# Reshaping a nanobody against archaeal Rpo11

The target was the archaeal DNA-directed RNA polymerase subunit Rpo11: MKINILERSDKEIYVEMDITDMTLLHPLVEVLIRDKTVDVAEYKIGHPELDKPVLHVKTKSGKPETAIKRASKNIIETFTDLKAGFEKEF

The starting binder was a nanobody (VHH), numbered sequentially along its chain: EVQLVESGGGLVQPGGSLRLSCAASGGTLGSNVVGWFRQAPGKEREFVAAIIAILGVAAYADSVKGRFTISADNSKNTAYLQMNSLKPEDTAVYYCAKGGLGGAADWGQGTLVTVSS

Folding the sequences together gives this model.
């Protein structure tokens, strides 16, 4: 399973992802759009059987790769708070 | 709908190694967060390691950094926890978990790891 960088510059990246659903991309974009260093965060889906989703990130400051990594760490932090299933069902 | 099955637990001496597996069915691991928690008798369940495989981003509890490595094999829809330099304090039931991104997490049934002379 791999990412493919379609376009990259100092402040902008387009990343194609070999995934089949939006379970990761939706929260990833939600974290990115609230990041003060990020100007644009979005994803685009083509034909589900022919195309892979593409993540587009443009930053005001810093590199877009750094913003993506920071957002990924935030998502993992949410995961670290998981509790036993009974407690989660409330 | 995703079912997670852990395997690879057992009895090992201090300083030894084990590799845990978490095989998933009914969904893919690569499009989510997957990781490991552990629970020793009489203690709260604690985080061990997690990975977002498609992005190559992993994180570890401080107590296991440098000793444990989480990875994923998308072709087998399986996550792995390589545990090296095991200590008696690592004795616990290890649980694989997936999700929690706006929905309920999926949990495995657990696999027992015992580190003892």
């Amino acid at each position: 399973m791999k990412i493919n960088i379609l376009e990259r510059s100092d402040k902008e990246i387009y990343v194609e992802m070999d995934i089949t659903d939006m379970t990761l991309l939706h929260p990833l974009v939600e974290v990115l759009i609230r990041d003060k260093t990020v100007d644009v965060a979005e994803y685009k889906i083509g034909h589900p059987e022919l195309d892979k989703p593409v993540l587009h990130v443009k930053t005001k400051s810093g590199k877009p790769e750094t913003a993506i990594k920071r957002a990924s760490k935030n998502i993992i932090e949410t995961f670290t708070d998981l509790k036993a299933g009974f407690e989660k069902e409330f | 709908e995703v079912q997670l099955v852990e395997s690879g637990g057992g009895l090992v001496q201090p300083g030894g190694s084990l590799r845990l597996s978490c095989a998933a069915s009914g969904g893919t691991l690569g499009s989510n967060v997957v990781g490991w928690f552990r629970q020793a008798p009489g203690k709260e369940r604690e985080f061990v390691a997690a990975i977002i495989a498609i992005l190559g981003v992993a994180a570890y509890a401080d107590s296991v950094k440098g000793r444990f490595t989480i990875s994923a094999d998308n072709s087998k829809n399986t996550a792995y926890l390589q545990m090296n330099s095991l200590k008696p304090e690592d004795t616990a039931v290890y649980y694989c978990a997936k999700g929690g991104l706006g929905g309920a997490a999926d949990w495995g049934q657990g696999t027992l790891v015992t580190v003892s002379s």

Every structure and binding outcome described here came from computation rather than experiment.

## I52F

The binder's I52, in CDR2, rested against the target's helical residues L24, S72, I75 and I76. Bearing the I52F substitution, the binder was predicted to bind less strongly, so the starting design remained the running best.

Phenylalanine reached the same residues, but the binder shifted, and its framework residue F47 lost touch with the target's F79. The ring probably needed more room than this site offered.

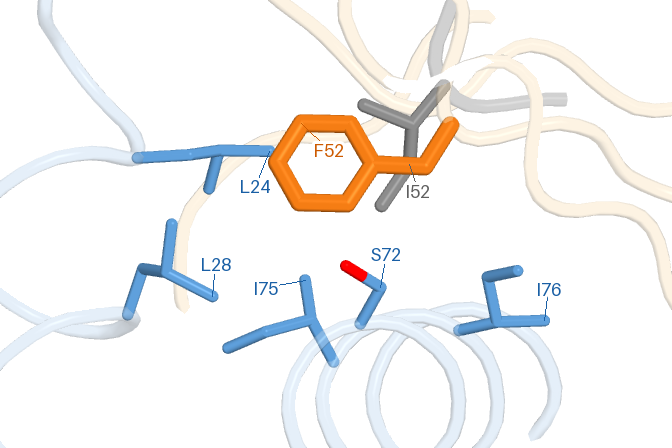
I52F beside target residues L24, S72, I75 and I76, with the old side chain in gray, the new one in orange and the target's residues in blue. These views use one predicted model apiece and draw its polar contacts as dashes; the description keeps to bonds found in a majority of the models.

## N32S

In CDR1, the binder's N32 only grazed the target's T23. With N32S in place, the binder was expected to bind about as before, and the substitution was not kept.

Serine found no stable partner. The asparagine apparently contributed little in this design, so shortening it cost little.

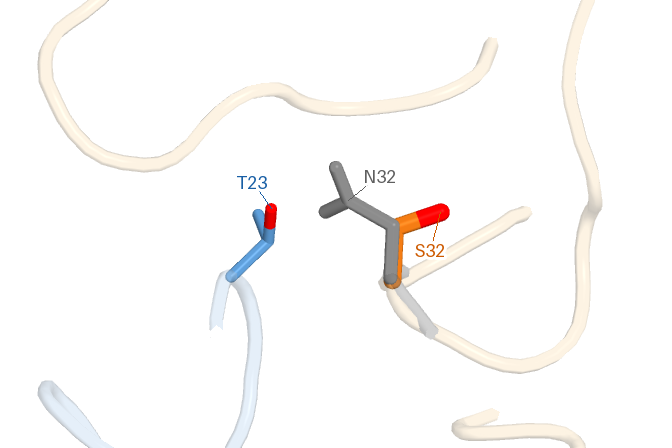
N32S near the target's T23.

## I52M

I52M put a flexible, unbranched side chain where the binder's isoleucine met the target's L24, S72, I75 and I76. Predicted affinity decreased, and isoleucine stayed.

Methionine kept those partners, but the binder's F47 left the target's F79, and the backbone of the binder's A58 lost its hydrogen bond to the target's K73. Matching isoleucine's hydrophobicity without its shape seemed insufficient.

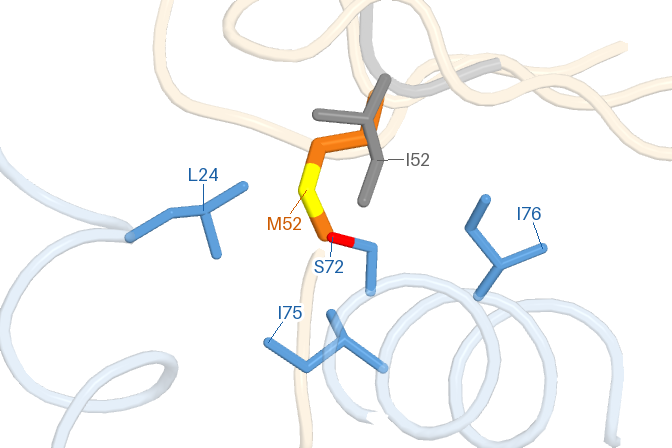
I52M among target residues L24, S72, I75 and I76.

## L55F

The binder's L55, in CDR2, leaned on the target's L24. Per the model, L55F probably enhanced recognition of the target, and this mutant became the running best.

The ring retained the target's L24 and extended to its L28 and I68, suggesting that it filled hydrophobic space that leucine had left empty. Nearby contacts rearranged too: the binder's N32 gained a hydrogen bond to the target's D21, and the binder's I54 traded the target's I19 for M17.

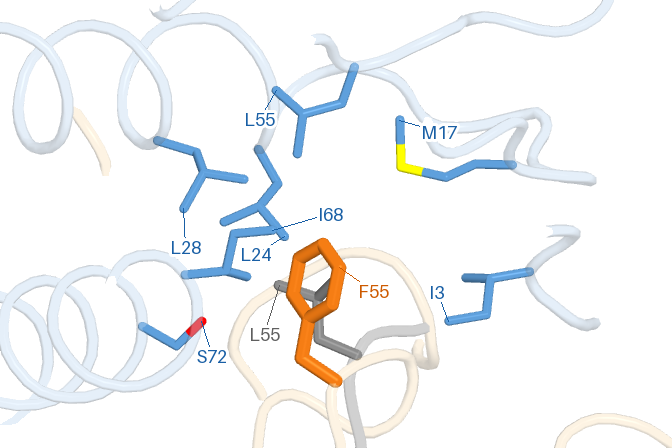
The binder's L55F with target residues including L24, L28, I68 and the target's own L55.

## A50Y

The binder's A50, in CDR2, set its methyl group against F79 on a target helix. The A50Y change sharply decreased computed affinity and was discarded.

The mutant could not be placed reliably on the target, so there were no new contacts to interpret. A tyrosine was plausibly too bulky for a spot where alanine already reached the target.

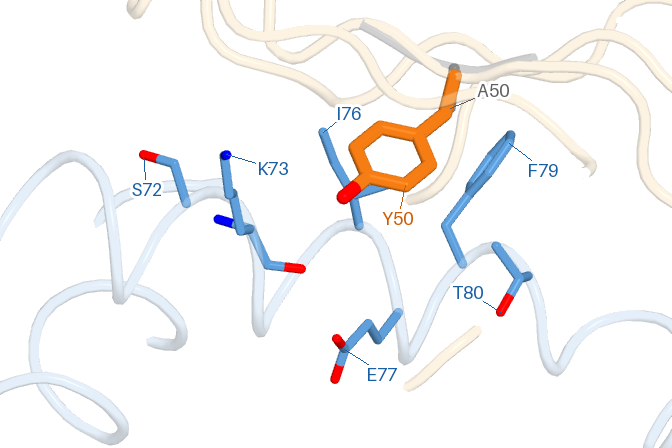
A50Y, laid onto the earlier design's pose, near target residues I76, F79 and T80.

## V33I

The binder's V33, in CDR1, also touched the target's F79. Bearing V33I, the binder was predicted to bind far less strongly than the running best, and valine was retained.

Isoleucine added the target's I75, but the binder's F47 and F55 lost the target's F79 and L24, respectively. Even one extra carbon may have wedged this closely fitted region apart.

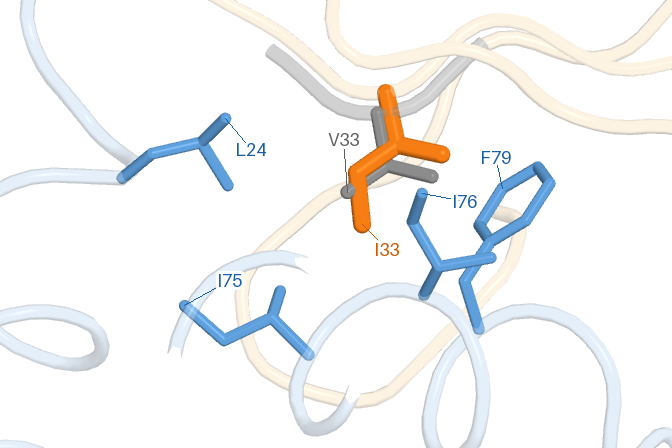
V33I facing target residues L24, I75, I76 and F79.

## A50N

A50N replaced the binder's methyl group beside the target's F79 with a polar amide side chain. So altered, the binder was expected to bind much less readily, and alanine stayed.

Again, no dependable binding arrangement emerged. Asparagine and tyrosine are both larger than alanine and both carry polar groups, so crowding, the cost of burying those groups, or both could explain the results.

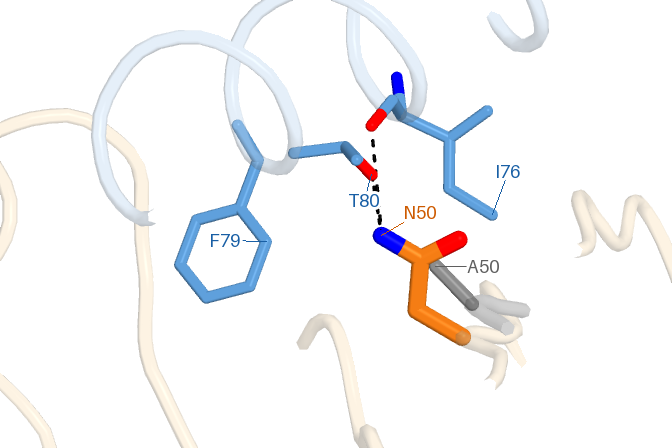
A50N beside target residues I76, F79 and T80.

## L101F

In the running best, the binder's CDR3 residue L101 touched only the target's I75. With L101F, predicted affinity increased, and the substitution was carried forward alongside L55F.

Phenylalanine held on to I75 and also reached the target's L24 and P27, although the binder's F55 gave up L24. The broad ring probably bridged the target's helices better than leucine could, and proline is often a good partner for an aromatic face.

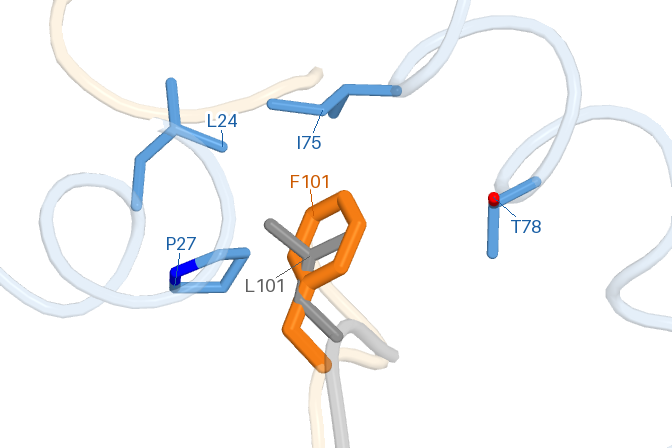
L101F with target residues L24, P27, I75 and T78.

## I54V

The binder's I54, in CDR2, lay against the target's M1 and its strand residues I3 and M17. Per the model, I54V greatly impaired recognition, so the running best was unchanged.

Valine kept only M17, and the binder's F47 parted from the target's F79. The shorter side chain seemed unable to span the hydrophobic patch near the target's N-terminus.

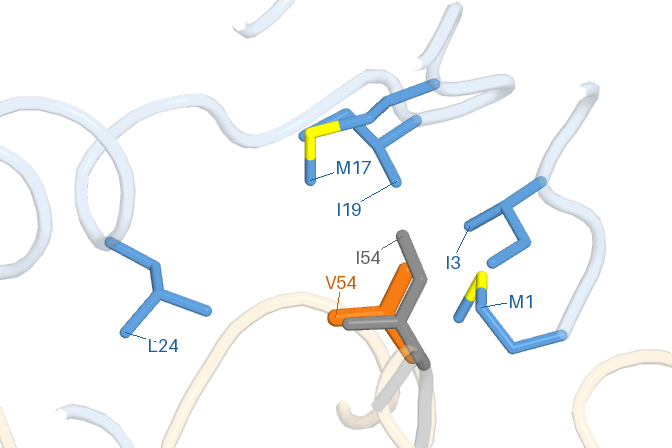
I54V near target residues M1, I3, M17 and I19.

## I52L

I52L moved the branch point of the binder side chain that sat against the target's L24, S72, I75 and I76. This change decreased modelled affinity and was dropped.

Leucine lost I75, while the binder's framework residues F37 and F47 each lost part of their hold on the same helix. As phenylalanine and methionine had also fallen short, the site appeared to prefer isoleucine's particular shape, with its branch next to the backbone.

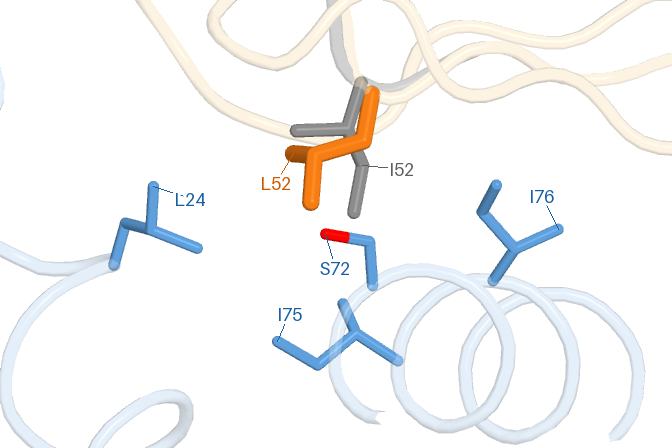
I52L against target residues L24, S72, I75 and I76.

## I54F

I54F placed a ring where the binder's isoleucine touched the target's M1, I3 and M17. Bearing this substitution, the binder was predicted to bind less strongly, and I54 remained.

Phenylalanine kept those contacts and added the target's I19, yet the binder's F47 again lost the target's F79. Taken with I54V, this suggested that isoleucine was long enough to cover the patch without disturbing how the rest of the binder sat.

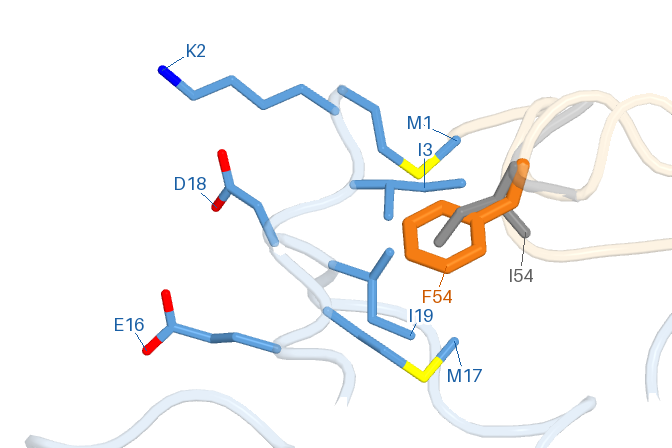
I54F alongside target residues M1, I3, M17 and I19.

## G100P

The binder's G100, in CDR3, had no lasting contact with the target. Carrying G100P, the binder was expected to bind less readily, so glycine was kept.

Proline reached the target's L82, but the binder's N32 lost its hydrogen bonds to the target's D21 and T23. Proline restricts the backbone, and a stiffer CDR3 may have compromised the fit of neighboring CDR1.

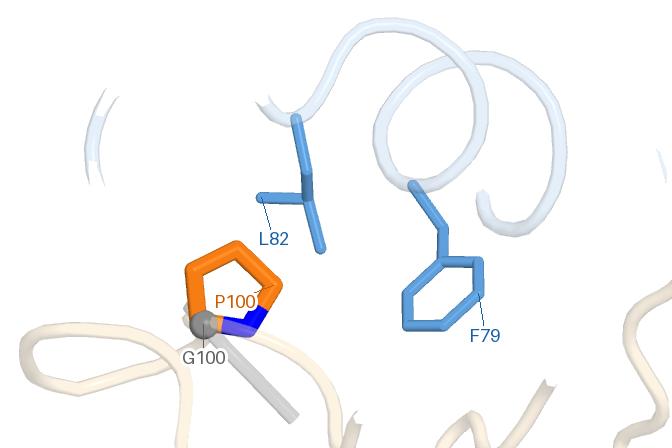
G100P near target residues F79 and L82.

## G99V

Next door in CDR3, the binder's G99 brushed the target's F79 and L82. With G99V, predicted affinity fell steeply, and the mutant was set aside.

Valine pressed against F79, but the binder moved, and its F37 lost both F79 and L82 on the target. Glycine's lack of a side chain was probably what let the target helix lie close to the framework.

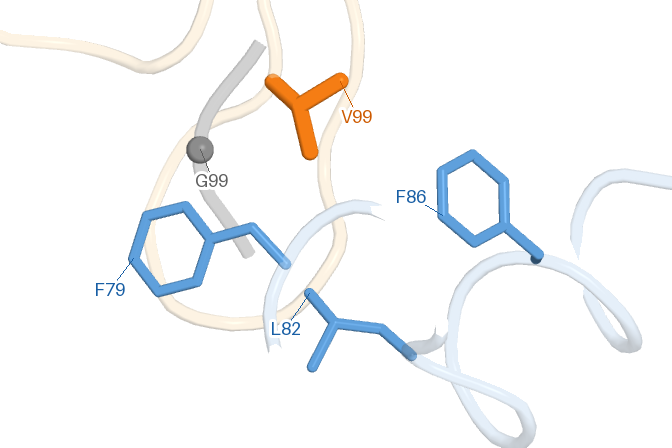
G99V beside target residues F79, L82 and F86.

## A53W

The binder's A53, in CDR2, made no consistent contact with the target. According to the model, A53W severely impaired recognition, and it was not adopted.

Tryptophan met the target's K2. Across the interface, however, the binder's F37 and W107 lost the target's L82, and the binder's F47 lost the target's F79. The bulky ring seemed to buy contact at the edge at the expense of more valuable hydrophobic packing.

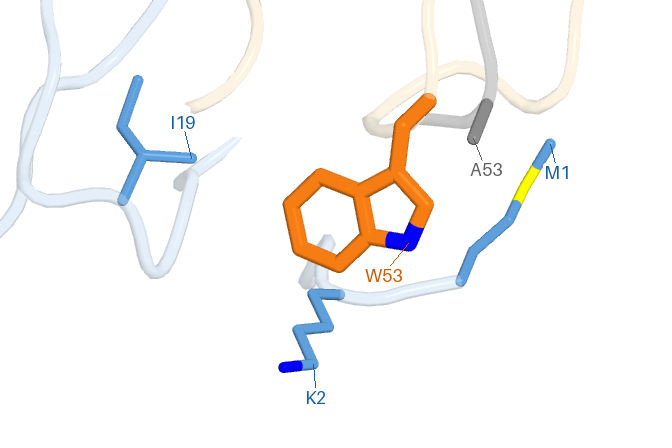
A53W with target residues M1, K2 and I19.

## V33I alongside F101

V33I was tried again, now in a binder carrying F101, where V33 still touched the target's F79. The change decreased computed affinity, and valine stayed.

Isoleucine once more added the target's I75 while the binder's F47 lost F79. This time the binder's F37 and A105 also lost the target's L82. The penalty was milder than before, but both results pointed to a space sized for valine.

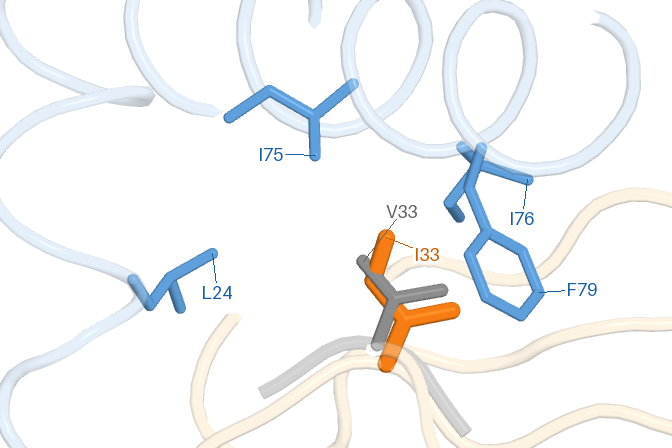
V33I among target residues L24, I75, I76 and F79.

## S31M

The binder's S31, in CDR1, touched the target's I19 and hydrogen-bonded to the backbone of D21 in the same loop. Bearing S31M, the binder was predicted to bind less strongly, so serine was retained.

Methionine reached the target's M17, I19, L24 and L25 but gave up that hydrogen bond, and the binder's N32 lost its bond to the target's T23. A small polar residue apparently suited this loop better than extra hydrophobic contact did.

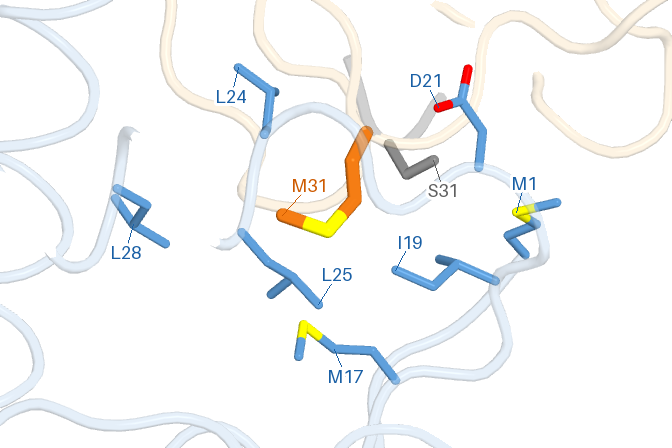
S31M with target residues M17, I19, D21, L24 and L25.

## G30N

The binder's G30, in CDR1, made only glancing contact with the target's M1. With G30N in place, the binder was expected to bind less readily, and the running best stood.

Asparagine settled against M1 and nothing else changed, so the contacts did not explain the loss.

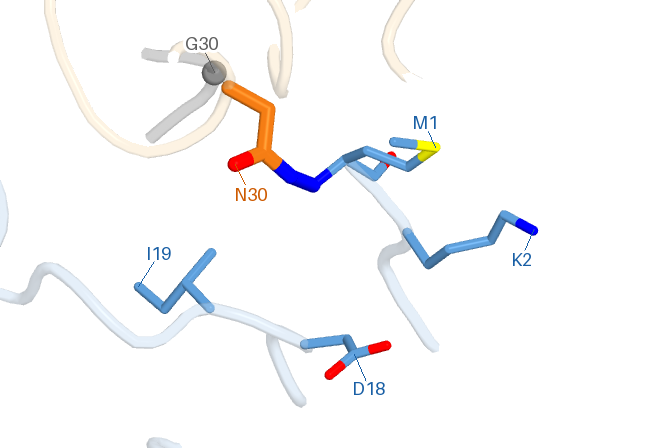
G30N near target residues M1, K2, D18 and I19.

## T28D

The binder's T28, in CDR1, skimmed the target's loop residues T20 and D21. With T28D, predicted affinity increased, and the substitution joined L55F and L101F in the running best.

Aspartate hydrogen-bonded to the backbone of T20 and rested against D21. A carboxylate is a good acceptor for a backbone NH, and that bond may have outweighed any repulsion from the target's acidic D21.

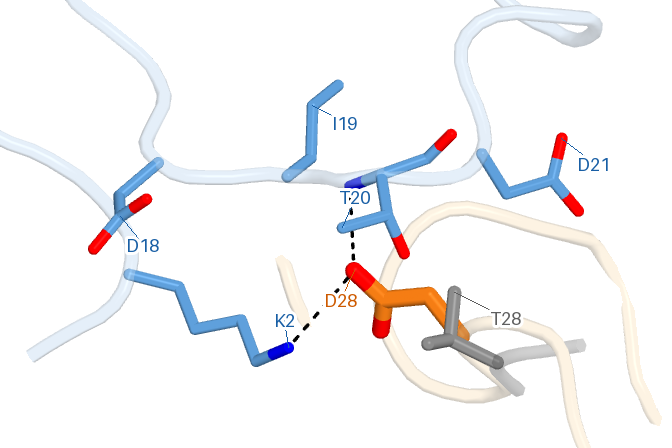
T28D beside target residues D18, I19, T20 and D21.

## V34M

The binder's V34, in CDR1, had only marginal contact with the target's F79. Per the model, V34M probably impaired recognition, and it was left out.

Methionine engaged F79 no better, and the binder's F101 lost the target's T78. This position usually points into a nanobody's core, so a longer side chain may have disturbed the loops from within.

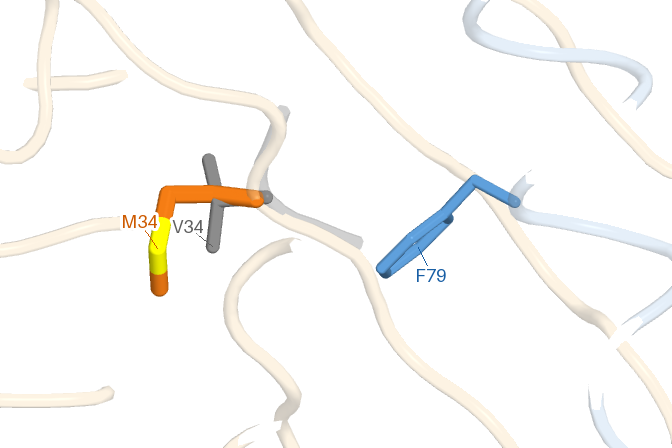
V34M near the target's F79.

## The design with T28D, L55F and L101F

The overall best design carried T28D, L55F and L101F: EVQLVESGGGLVQPGGSLRLSCAASGGDLGSNVVGWFRQAPGKEREFVAAIIAIFGVAAYADSVKGRFTISADNSKNTAYLQMNSLKPEDTAVYYCAKGGFGGAADWGQGTLVTVSS

It was predicted to bind far better than the starting design, and its interface was modelled with confidence.

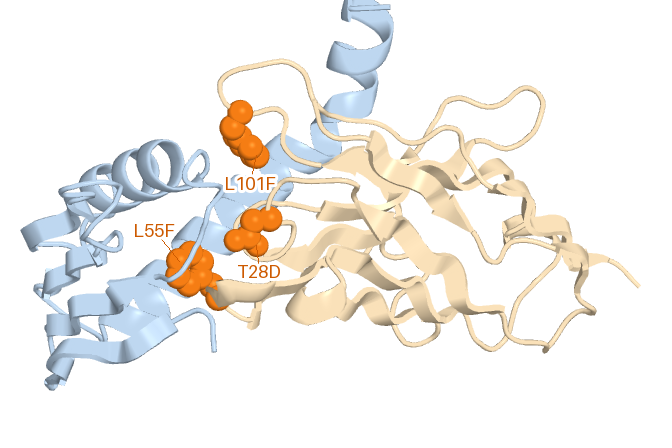
The whole final complex, with the target in pale blue, the binder in pale orange and the side chains changed by T28D, L55F and L101F as orange spheres.

## What Rpo11 wants from a binder

The predictions favored closely fitted hydrophobic side chains against the target's helices and strands. Phenylalanine suited binder position 55, where it finally met the target's L28, L55 and I68, and position 101, where it covered the target's L24, P27, I75 and T78. Isoleucine was preferred at binder positions 52 and 54 over every alternative tried, including phenylalanine.

The target's F79 was a hub, surrounded by the binder's V33, F37, F47, A50 and A97, while the binder's F37, A105 and W107 covered the target's L82. Here the predictions favored keeping the framework aromatics seated and their neighbors small: valine at 33, alanine at 50 and glycine at 99.

Along the target's stretch from T20 to T23, they favored short hydrogen-bonding side chains, as in the binder's D28 and S31. The binder's N32 also bonded there in the final design, although serine had done about as well in the starting one. Salt bridges joined the binder's K98 and E44 to the target's D21 and K83, respectively, but neither was tested by substitution.

The predictions argued against adding bulk around the target's F79, shortening the binder's I54, or making the larger replacements tried at its G30, S31, V34, A53 and G100. Many weaker mutants gained a local contact while losing packing or hydrogen bonds elsewhere, so a new contact was best judged by what happened to the whole interface.